# Nanobody design against a DUF2703 domain-containing protein

Target, a DUF2703 domain-containing protein from Nitrospiraceae: MIIEVFYFDGCPSYPKAVEQVQKVLKEERLDLSIDSVPVETHEEALAHRFLRSPTIRVNGLDIEVQARAREDFGLKCRLYQTGGILVGLPDANLIKESLRESLKE

Starting nanobody (VHH): QVQLAETGGGLVQPGGARTLSCAASESITFINYMGWYRQAPGKPRELVAEIAFVGYAEYGDSLKGRFTISRDNAANTVNLQMNNLAPEDTALYYCNAEVLTGYRYVHYWGQGTQVTVSS

The predicted pose of the binder on its target:
Amino acid sequence: MIIEVFYFDGCPSYPKAVEQVQKVLKEERLDLSIDSVPVETHEEALAHRFLRSPTIRVNGLDIEVQARAREDFGLKCRLYQTGGILVGLPDANLIKESLRESLKE
Amino acid sequence: QVQLAETGGGLVQPGGARTLSCAASESITFINYMGWYRQAPGKPRELVAEIAFVGYAEYGDSLKGRFTISRDNAANTVNLQMNNLAPEDTALYYCNAEVLTGYRYVHYWGQGTQVTVSS
Repeated sequence: MIIEVFYFDGCPSYPKAVEQVQKVLKEERLDLSIDSVPVETHEEALAHRFLRSPTIRVNGLDIEVQARAREDFGLKCRLYQTGGILVGLPDANLIKESLRESLKE
Repeated sequence: QVQLAETGGGLVQPGGARTLSCAASESITFINYMGWYRQAPGKPRELVAEIAFVGYAEYGDSLKGRFTISRDNAANTVNLQMNNLAPEDTALYYCNAEVLTGYRYVHYWGQGTQVTVSS
């Protein structure tokens, strides 16, 4: 199982995203490392299909199922909607569900 | 509360140049992107230019090569250099920013600054 966190340097949400994934891994009793992938140029953003920072993938699949068809790639902060509020972090439950789905494969 | 202050508008002759500036209020920790939109009478508001925190800029389709956006992250300031201005560039120019406010992102707009290219 491969867990990747894509980010741009200086994104305020990136350190918190890594912490969120680490917390979920501990709760799920998974001893896995996180591959942090810096995205430095727009060309890299296109090549990685980077849906802004942070983007989190489990076995190459975005943790947000409805985002997998999106193509708004770029070197900006990614906004996640939680209860009508736009925040820079995904809900921990999205991470947890993605990990559990990948474990069944 | 975040405020965006535009300066640099005014009357200019065709072929002339202008620099618009927008400064955000001081108590901001992070701005995702800053940019400029414009609206001419009877037309929808359209993107002129936008610049991300890392300095990557995007421009409206009809504006390539004539306009240059730059950003000073330490000063929370964005500038728009406009060259070779034509009557179709006459519009109200709005500063825009997406700002980290607490733990969420909020969009802010300036009041606008008028640029008028006289024939």

The site consists largely of loops and a short strand. The binder's CDR1 lies against target Phe8, Pro12, Lys76 and Cys77, and CDR2 meets target Phe8, His42, Leu75 and Lys76. CDR3 reaches target Pro12, Cys77, Leu79 and the strand from Ile85 to Val87.

All structures and binding effects here are computer predictions, not measurements. Residues are numbered sequentially along each chain, without an antibody numbering scheme. Each variant edits the incumbent, meaning the best binder design so far.

1. Asn32Leu/Glu50Ser/Tyr103Asp/Tyr105Met spans all the CDRs. Binder Asn32 hydrogen-bonds to the backbone of target Cys77, Glu50 forms a salt bridge with target Lys76, and Tyr103 rests on target Val87. Binder Tyr105 covers target Cys77 and Leu79 and pairs its backbone with target Leu86. Computed binding goes down, and the starting design stays. No reliable pose emerges. Leucine cannot supply the side-chain hydrogen bond, nor serine the salt bridge, but no single edit can be blamed.

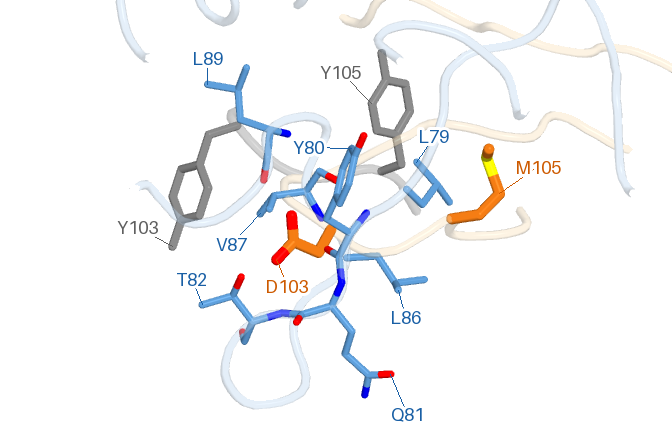
Tyr105Met and Tyr103Asp overlaid on the earlier pose near target Leu79, Leu86 and Val87, with old side chains gray, new ones orange and target residues blue. Dashes in these pictures mark polar contacts in a single prediction; the description keeps to bonds found in a majority of the models.

2. Asn32Ile/Tyr33Gln changes neighbors in CDR1, where Asn32 bonds to the backbone of target Cys77 and Tyr33 lies against target Lys76. The variant is predicted to bind far worse, and its placement is uncertain. Losing both a polar anchor and a ring beside the lysine's hydrocarbon stem is a plausible cause.

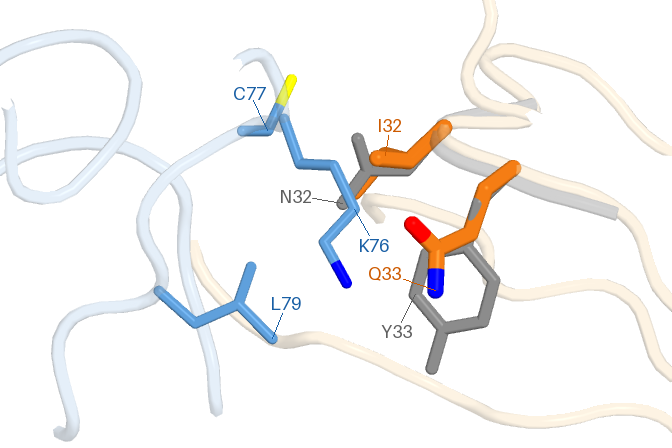
Asn32Ile/Tyr33Gln on the earlier pose, with target Lys76, Cys77 and Leu79.

3. Val54Met lengthens a CDR2 side chain that sits against target Phe8 and Leu75. This edit alone is predicted to be severely damaging, leaving no dependable model of the complex. Both residues are hydrophobic, so shape probably matters: compact valine may fit where the longer methionine cannot.

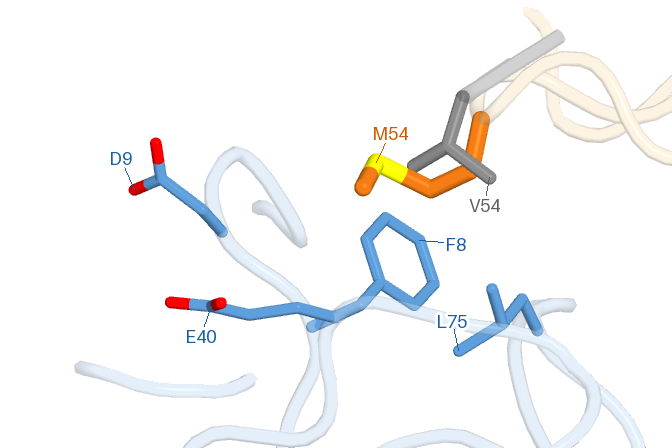
Val54Met beside target Phe8, Asp9, Glu40 and Leu75.

4. Ala52Val enlarges a CDR2 residue that only grazes target Leu75 and Lys76. Computed binding goes up, and the variant becomes the incumbent. Val52 now packs against both residues, while binder Tyr103 gains contact with target Ile85. The added methyl groups probably fill space that alanine leaves empty.

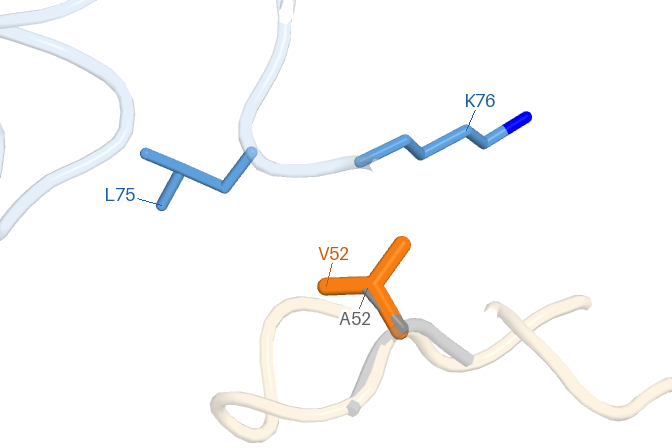
Ala52Val with target Leu75 and Lys76.

5. Asn32Asp/Glu98Phe adds a negative charge to CDR1 and removes one from CDR3. Asn32 touches target Lys76 and Cys77, bonding to the latter's backbone, while Glu98 scarcely reaches target Leu79. The pair is predicted to be advantageous, and both edits carry forward. Asp32 keeps the asparagine's contacts and Phe98 settles against target Leu79, although binder Tyr56 loses its hydrogen bond to target His42. The gain could come from a ring against leucine, a carboxylate near lysine, or both.

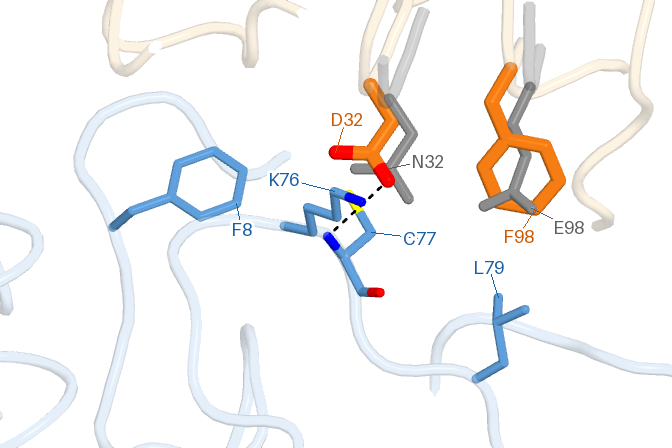
Asn32Asp/Glu98Phe among target Phe8, Lys76, Cys77 and Leu79.

6. Tyr105Ala removes the CDR3 ring that lies on target Cys77 and Leu79. Computed binding goes down sharply, and the incumbent keeps its tyrosine. The variant cannot be placed with confidence. With the rest of the binder as it stands, a methyl group apparently cannot replace the ring's packing.

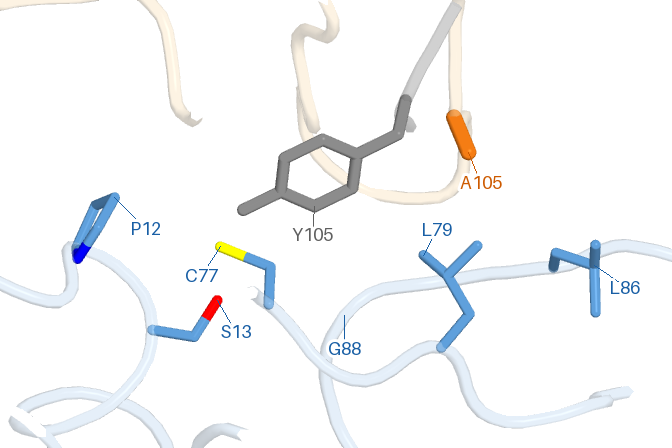
Tyr105Ala near target Cys77, Leu79 and Leu86.

7. Val54Phe/Glu58Gln alters CDR2, where Val54 contacts target Phe8 and Leu75 and Glu58 just brushes target His42. The combination is expected to hurt badly, and its binding geometry is unresolved. Crowding at position 54 would explain both this result and that of Val54Met, though Glu58Gln may contribute.

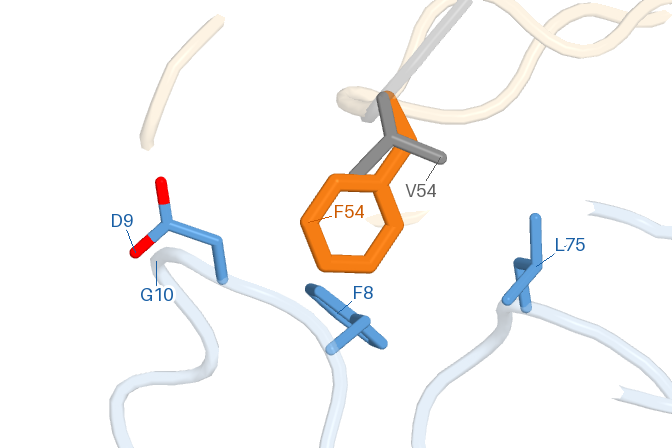
Val54Phe superimposed on the earlier pose, near target Phe8, Gly10 and Leu75.

8. Val52Ile/Tyr56Trp/Tyr103Phe/Tyr105Leu reshapes several packing residues. In CDR2, Val52 touches target Lys76 and Tyr56 target His42. In CDR3, Tyr103 meets target Val87, and Tyr105 target Cys77 and Leu79. The variant is predicted to bind much worse, with no trustworthy pose to show why. All the replacements are hydrophobic, which suggests that nonpolar character alone is not enough.

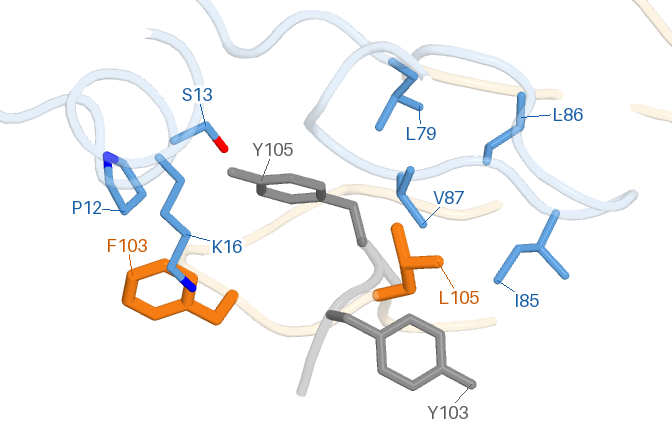
Tyr105Leu and Tyr103Phe with target Leu79, Ile85, Leu86 and Val87.

9. Phe30Val/Val52Leu/Tyr56Asp/Leu100Arg removes aromatic rings and introduces charges. Phe30 nestles among target Phe8, Pro12 and Cys77, while binder Val52, Tyr56 and Leu100 touch target Lys76, His42 and Pro12 respectively. Computed binding falls steeply, and the new contacts cannot be assigned. Less hydrophobic cover around target Pro12 is one possible cause, but the edits are not separated.

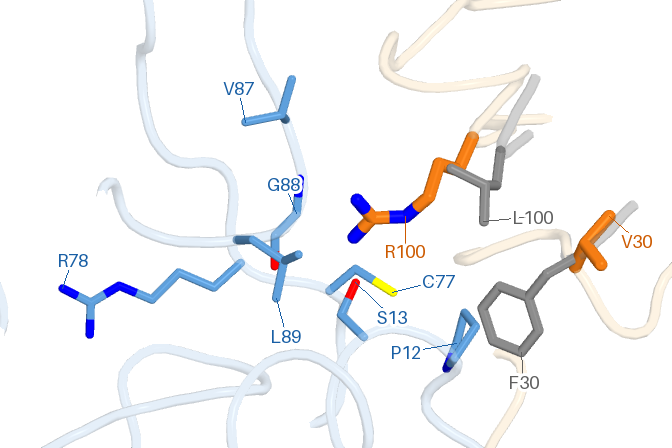
Phe30Val and Leu100Arg on the earlier pose, around target Pro12, Ser13 and Cys77.

10. Phe53Tyr/Val99Gly/Tyr105Ala/His107Glu edits CDR2 and CDR3. Phe53 lies on target Phe8 and Gly10, and Tyr105 on target Cys77 and Leu79. Val99 and His107 make no lasting contact with the target. The set is expected to help, and all four edits enter the incumbent. Tyr53 keeps the phenylalanine's contacts, and Ala105 sits against target Leu79 and Leu86, forming a backbone hydrogen bond with the latter. Binder Leu100 shifts from target Pro12 to Cys77, and binder Tyr103 gains target Ser13 and Lys16. Since Tyr105Ala alone is predicted to be very damaging, its effect depends on its companions. Glycine at 99 may let CDR3 resettle around the smaller residue, but no variant isolates that edit.

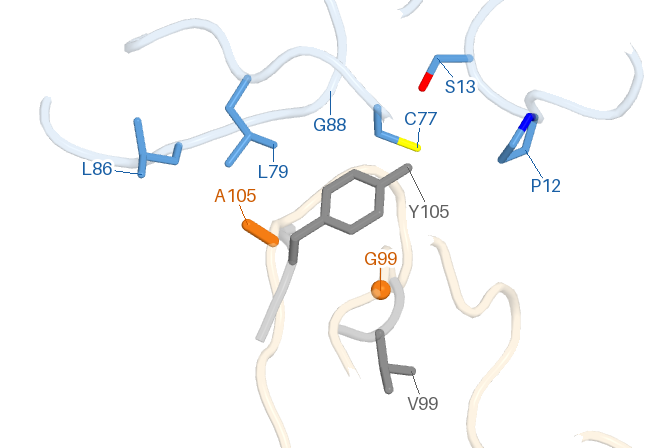
Tyr105Ala and Val99Gly with target Pro12, Cys77, Leu79 and Leu86.

11. Phe30Tyr/Val52Leu/Tyr56Ser/Tyr103Glu comes next. Phe30 touches target Phe8, Pro12 and Cys77, Val52 target Lys76, and Tyr56 target His42. Tyr103 now lies against target Ser13, Lys16 and Leu89, its backbone bonded to that of target Gly88. The variant is predicted to bind worse. Binder Tyr30 and Tyr53 both lose target Phe8, and Ser56 has no stable partner, although Leu52 adds target Leu75. Glu103 retains target Gly88 and Leu89 but gives up target Ser13 and Lys16, despite a charge that might suit the lysine. Lost aromatic packing probably outweighs any gain.

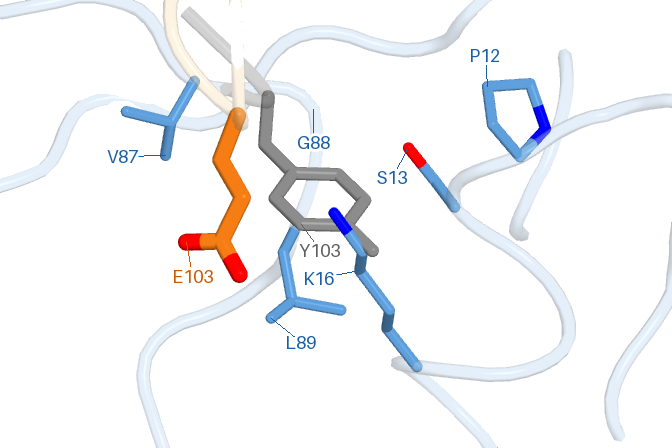
Tyr103Glu beside target Ser13, Lys16, Gly88 and Leu89.

12. Phe98Arg/Tyr103Arg replaces the ring on target Leu79 and the ring on target Ser13, Lys16 and Leu89. The edits are predicted to be highly damaging, and no convincing complex results. Arginine probably covers the leucines poorly, and at position 103 it may also be repelled by target Lys16.

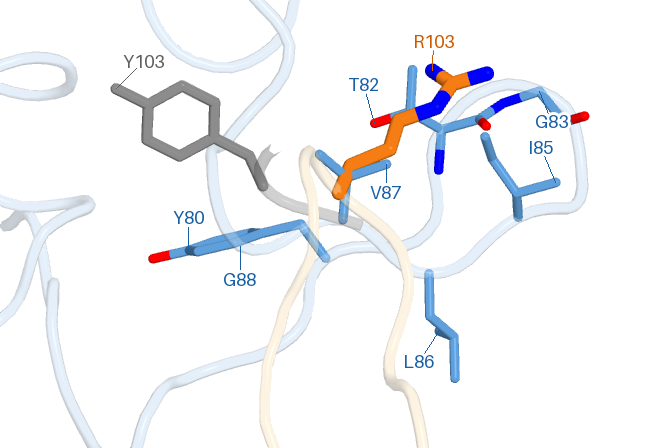
Tyr103Arg overlaid on the earlier pose, near target Ile85, Leu86, Val87 and Gly88.

13. Arg104Val puts a short, neutral side chain where arginine leans on target Ile85. Computed binding is about unchanged, so the incumbent stays. Val104 makes only glancing contact with target Ile85 and Leu86, suggesting that neither the arginine's charge nor its packing contributes much.

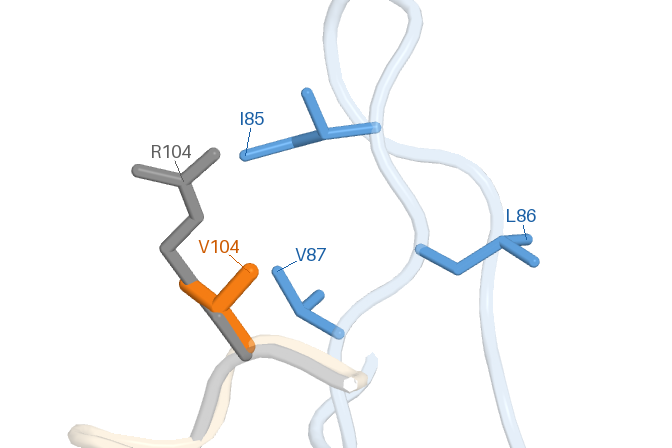
Arg104Val along target Ile85, Leu86 and Val87.

14. Glu50Tyr/Val52Phe/Tyr53Trp/Phe98Gln adds bulk to CDR2 and polarity to CDR3. Glu50 pairs with the charge of target Lys76, which binder Val52 also touches. Tyr53 covers target Phe8 and Gly10, and Phe98 target Leu79. Computed binding drops a long way, and the pose is undetermined. The missing salt bridge, crowding in CDR2 and poorer packing on the leucine could each play a part.

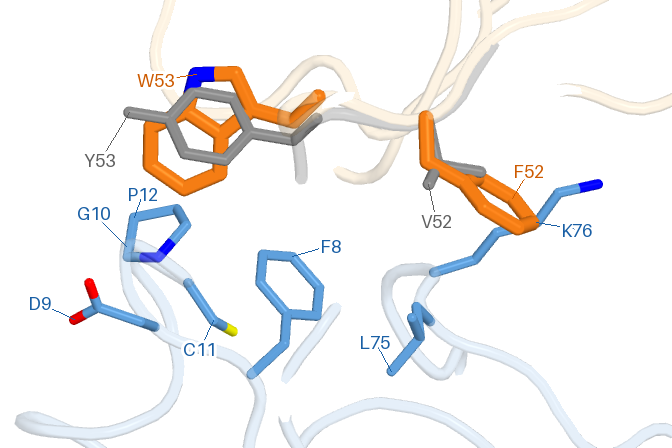
Tyr53Trp and Val52Phe on the earlier pose, with target Phe8, Gly10, Leu75 and Lys76.

15. Asp32Arg reverses the charge of the CDR1 residue that touches target Lys76 and hydrogen-bonds to the backbone of target Cys77. It is expected to hurt greatly. Arg32 contacts target Pro12 and Cys77 but loses the lysine and the hydrogen bond, and binder Phe30 comes away from target Phe8, Pro12 and Cys77. Binder Tyr33 picks up a bond to the target Cys77 backbone and binder Val52 reaches target Phe8, without making up the loss. The long, positive side chain seems to avoid the lysine and displace Phe30.

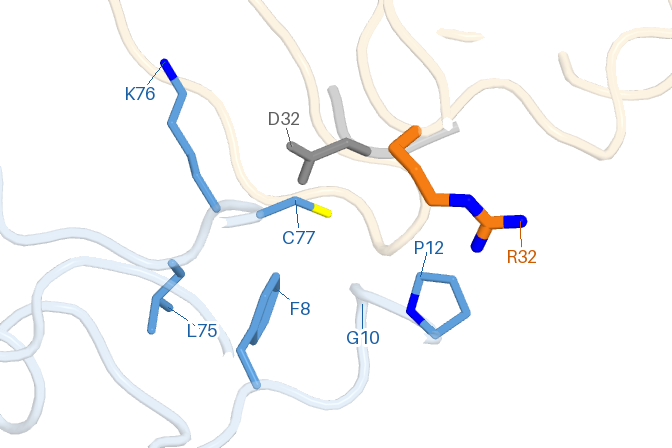
Asp32Arg among target Phe8, Pro12, Lys76 and Cys77.

16. Phe30Ser swaps the ring between target Phe8, Pro12 and Cys77 for a small polar group. The variant is predicted to bind far worse. Ser30 reaches only target Pro12, and binder Val54 also loses target Phe8. The phenylalanine probably holds together a hydrophobic cluster shared by CDR1, CDR2 and the target.

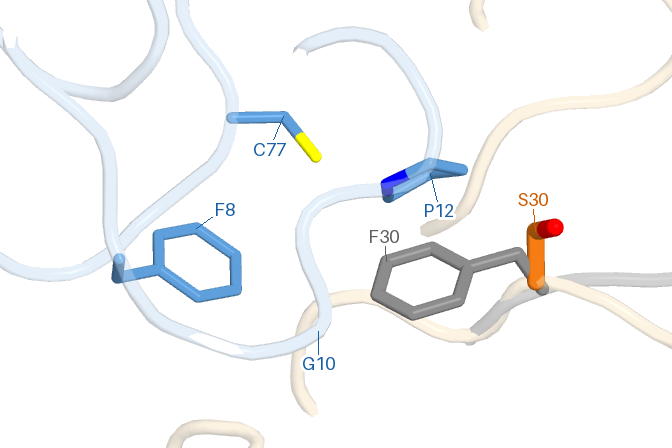
Phe30Ser with target Phe8, Gly10, Pro12 and Cys77.

17. Arg104Ile replaces the arginine on target Ile85 with a branched hydrocarbon side chain. The edit is predicted to be tolerated, with no clear gain or loss, and is not carried forward. Ile104 keeps the contact. As with valine, the result suggests that side-chain identity matters little here.

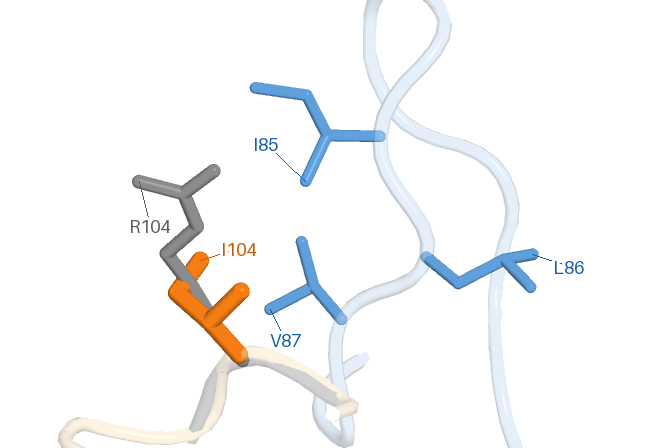
Arg104Ile beside target Ile85, Leu86 and Val87.

The best design overall is variant 10, which is predicted to bind far better than the start. It carries Asn32Asp/Ala52Val/Phe53Tyr/Glu98Phe/Val99Gly/Tyr105Ala/His107Glu, accumulated through variants 4, 5 and 10.

Final nanobody: QVQLAETGGGLVQPGGARTLSCAASESITFIDYMGWYRQAPGKPRELVAEIVYVGYAEYGDSLKGRFTISRDNAANTVNLQMNNLAPEDTALYYCNAFGLTGYRAVEYWGQGTQVTVSS

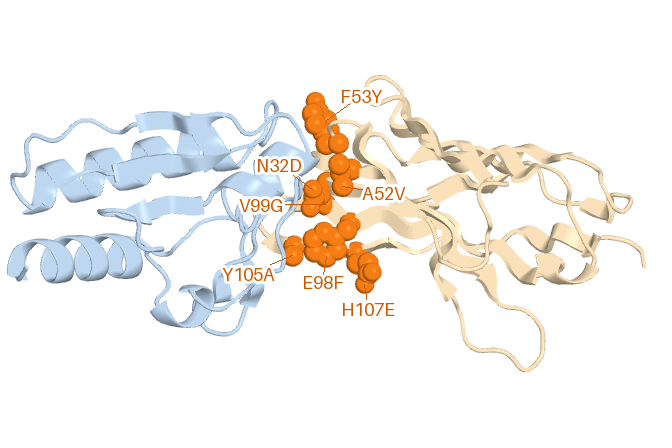
The final complex, with the target pale blue, the binder pale orange and side chains that differ from the start as orange spheres.

Against this target, the predictions favor closely fitted packing around target Phe8 and acidic partners near target Lys76. Single edits give the clearest guidance for the binder: phenylalanine at 30, compact valines at 52 and 54, and a short hydrogen-bonding residue such as aspartate at 32, facing the backbone of target Cys77. Binder Glu50, Tyr33, Tyr53 and Tyr56 complete this side of the modelled interface, though they are changed only in combinations.

In CDR3, the predictions favor phenylalanine at 98 against target Leu79, tyrosine at 103 against target Ser13, Lys16 and Leu89, and backbone hydrogen bonds to target Leu86 and Gly88. Alanine at 105 is favored only alongside its companion edits, while 104 accepts arginine, valine or isoleucine. The changes to avoid are a small polar residue at 30, arginine at 32 and extra bulk at 54, and, less certainly, removing the salt bridge at 50 or putting charges in place of the rings at 98 and 103.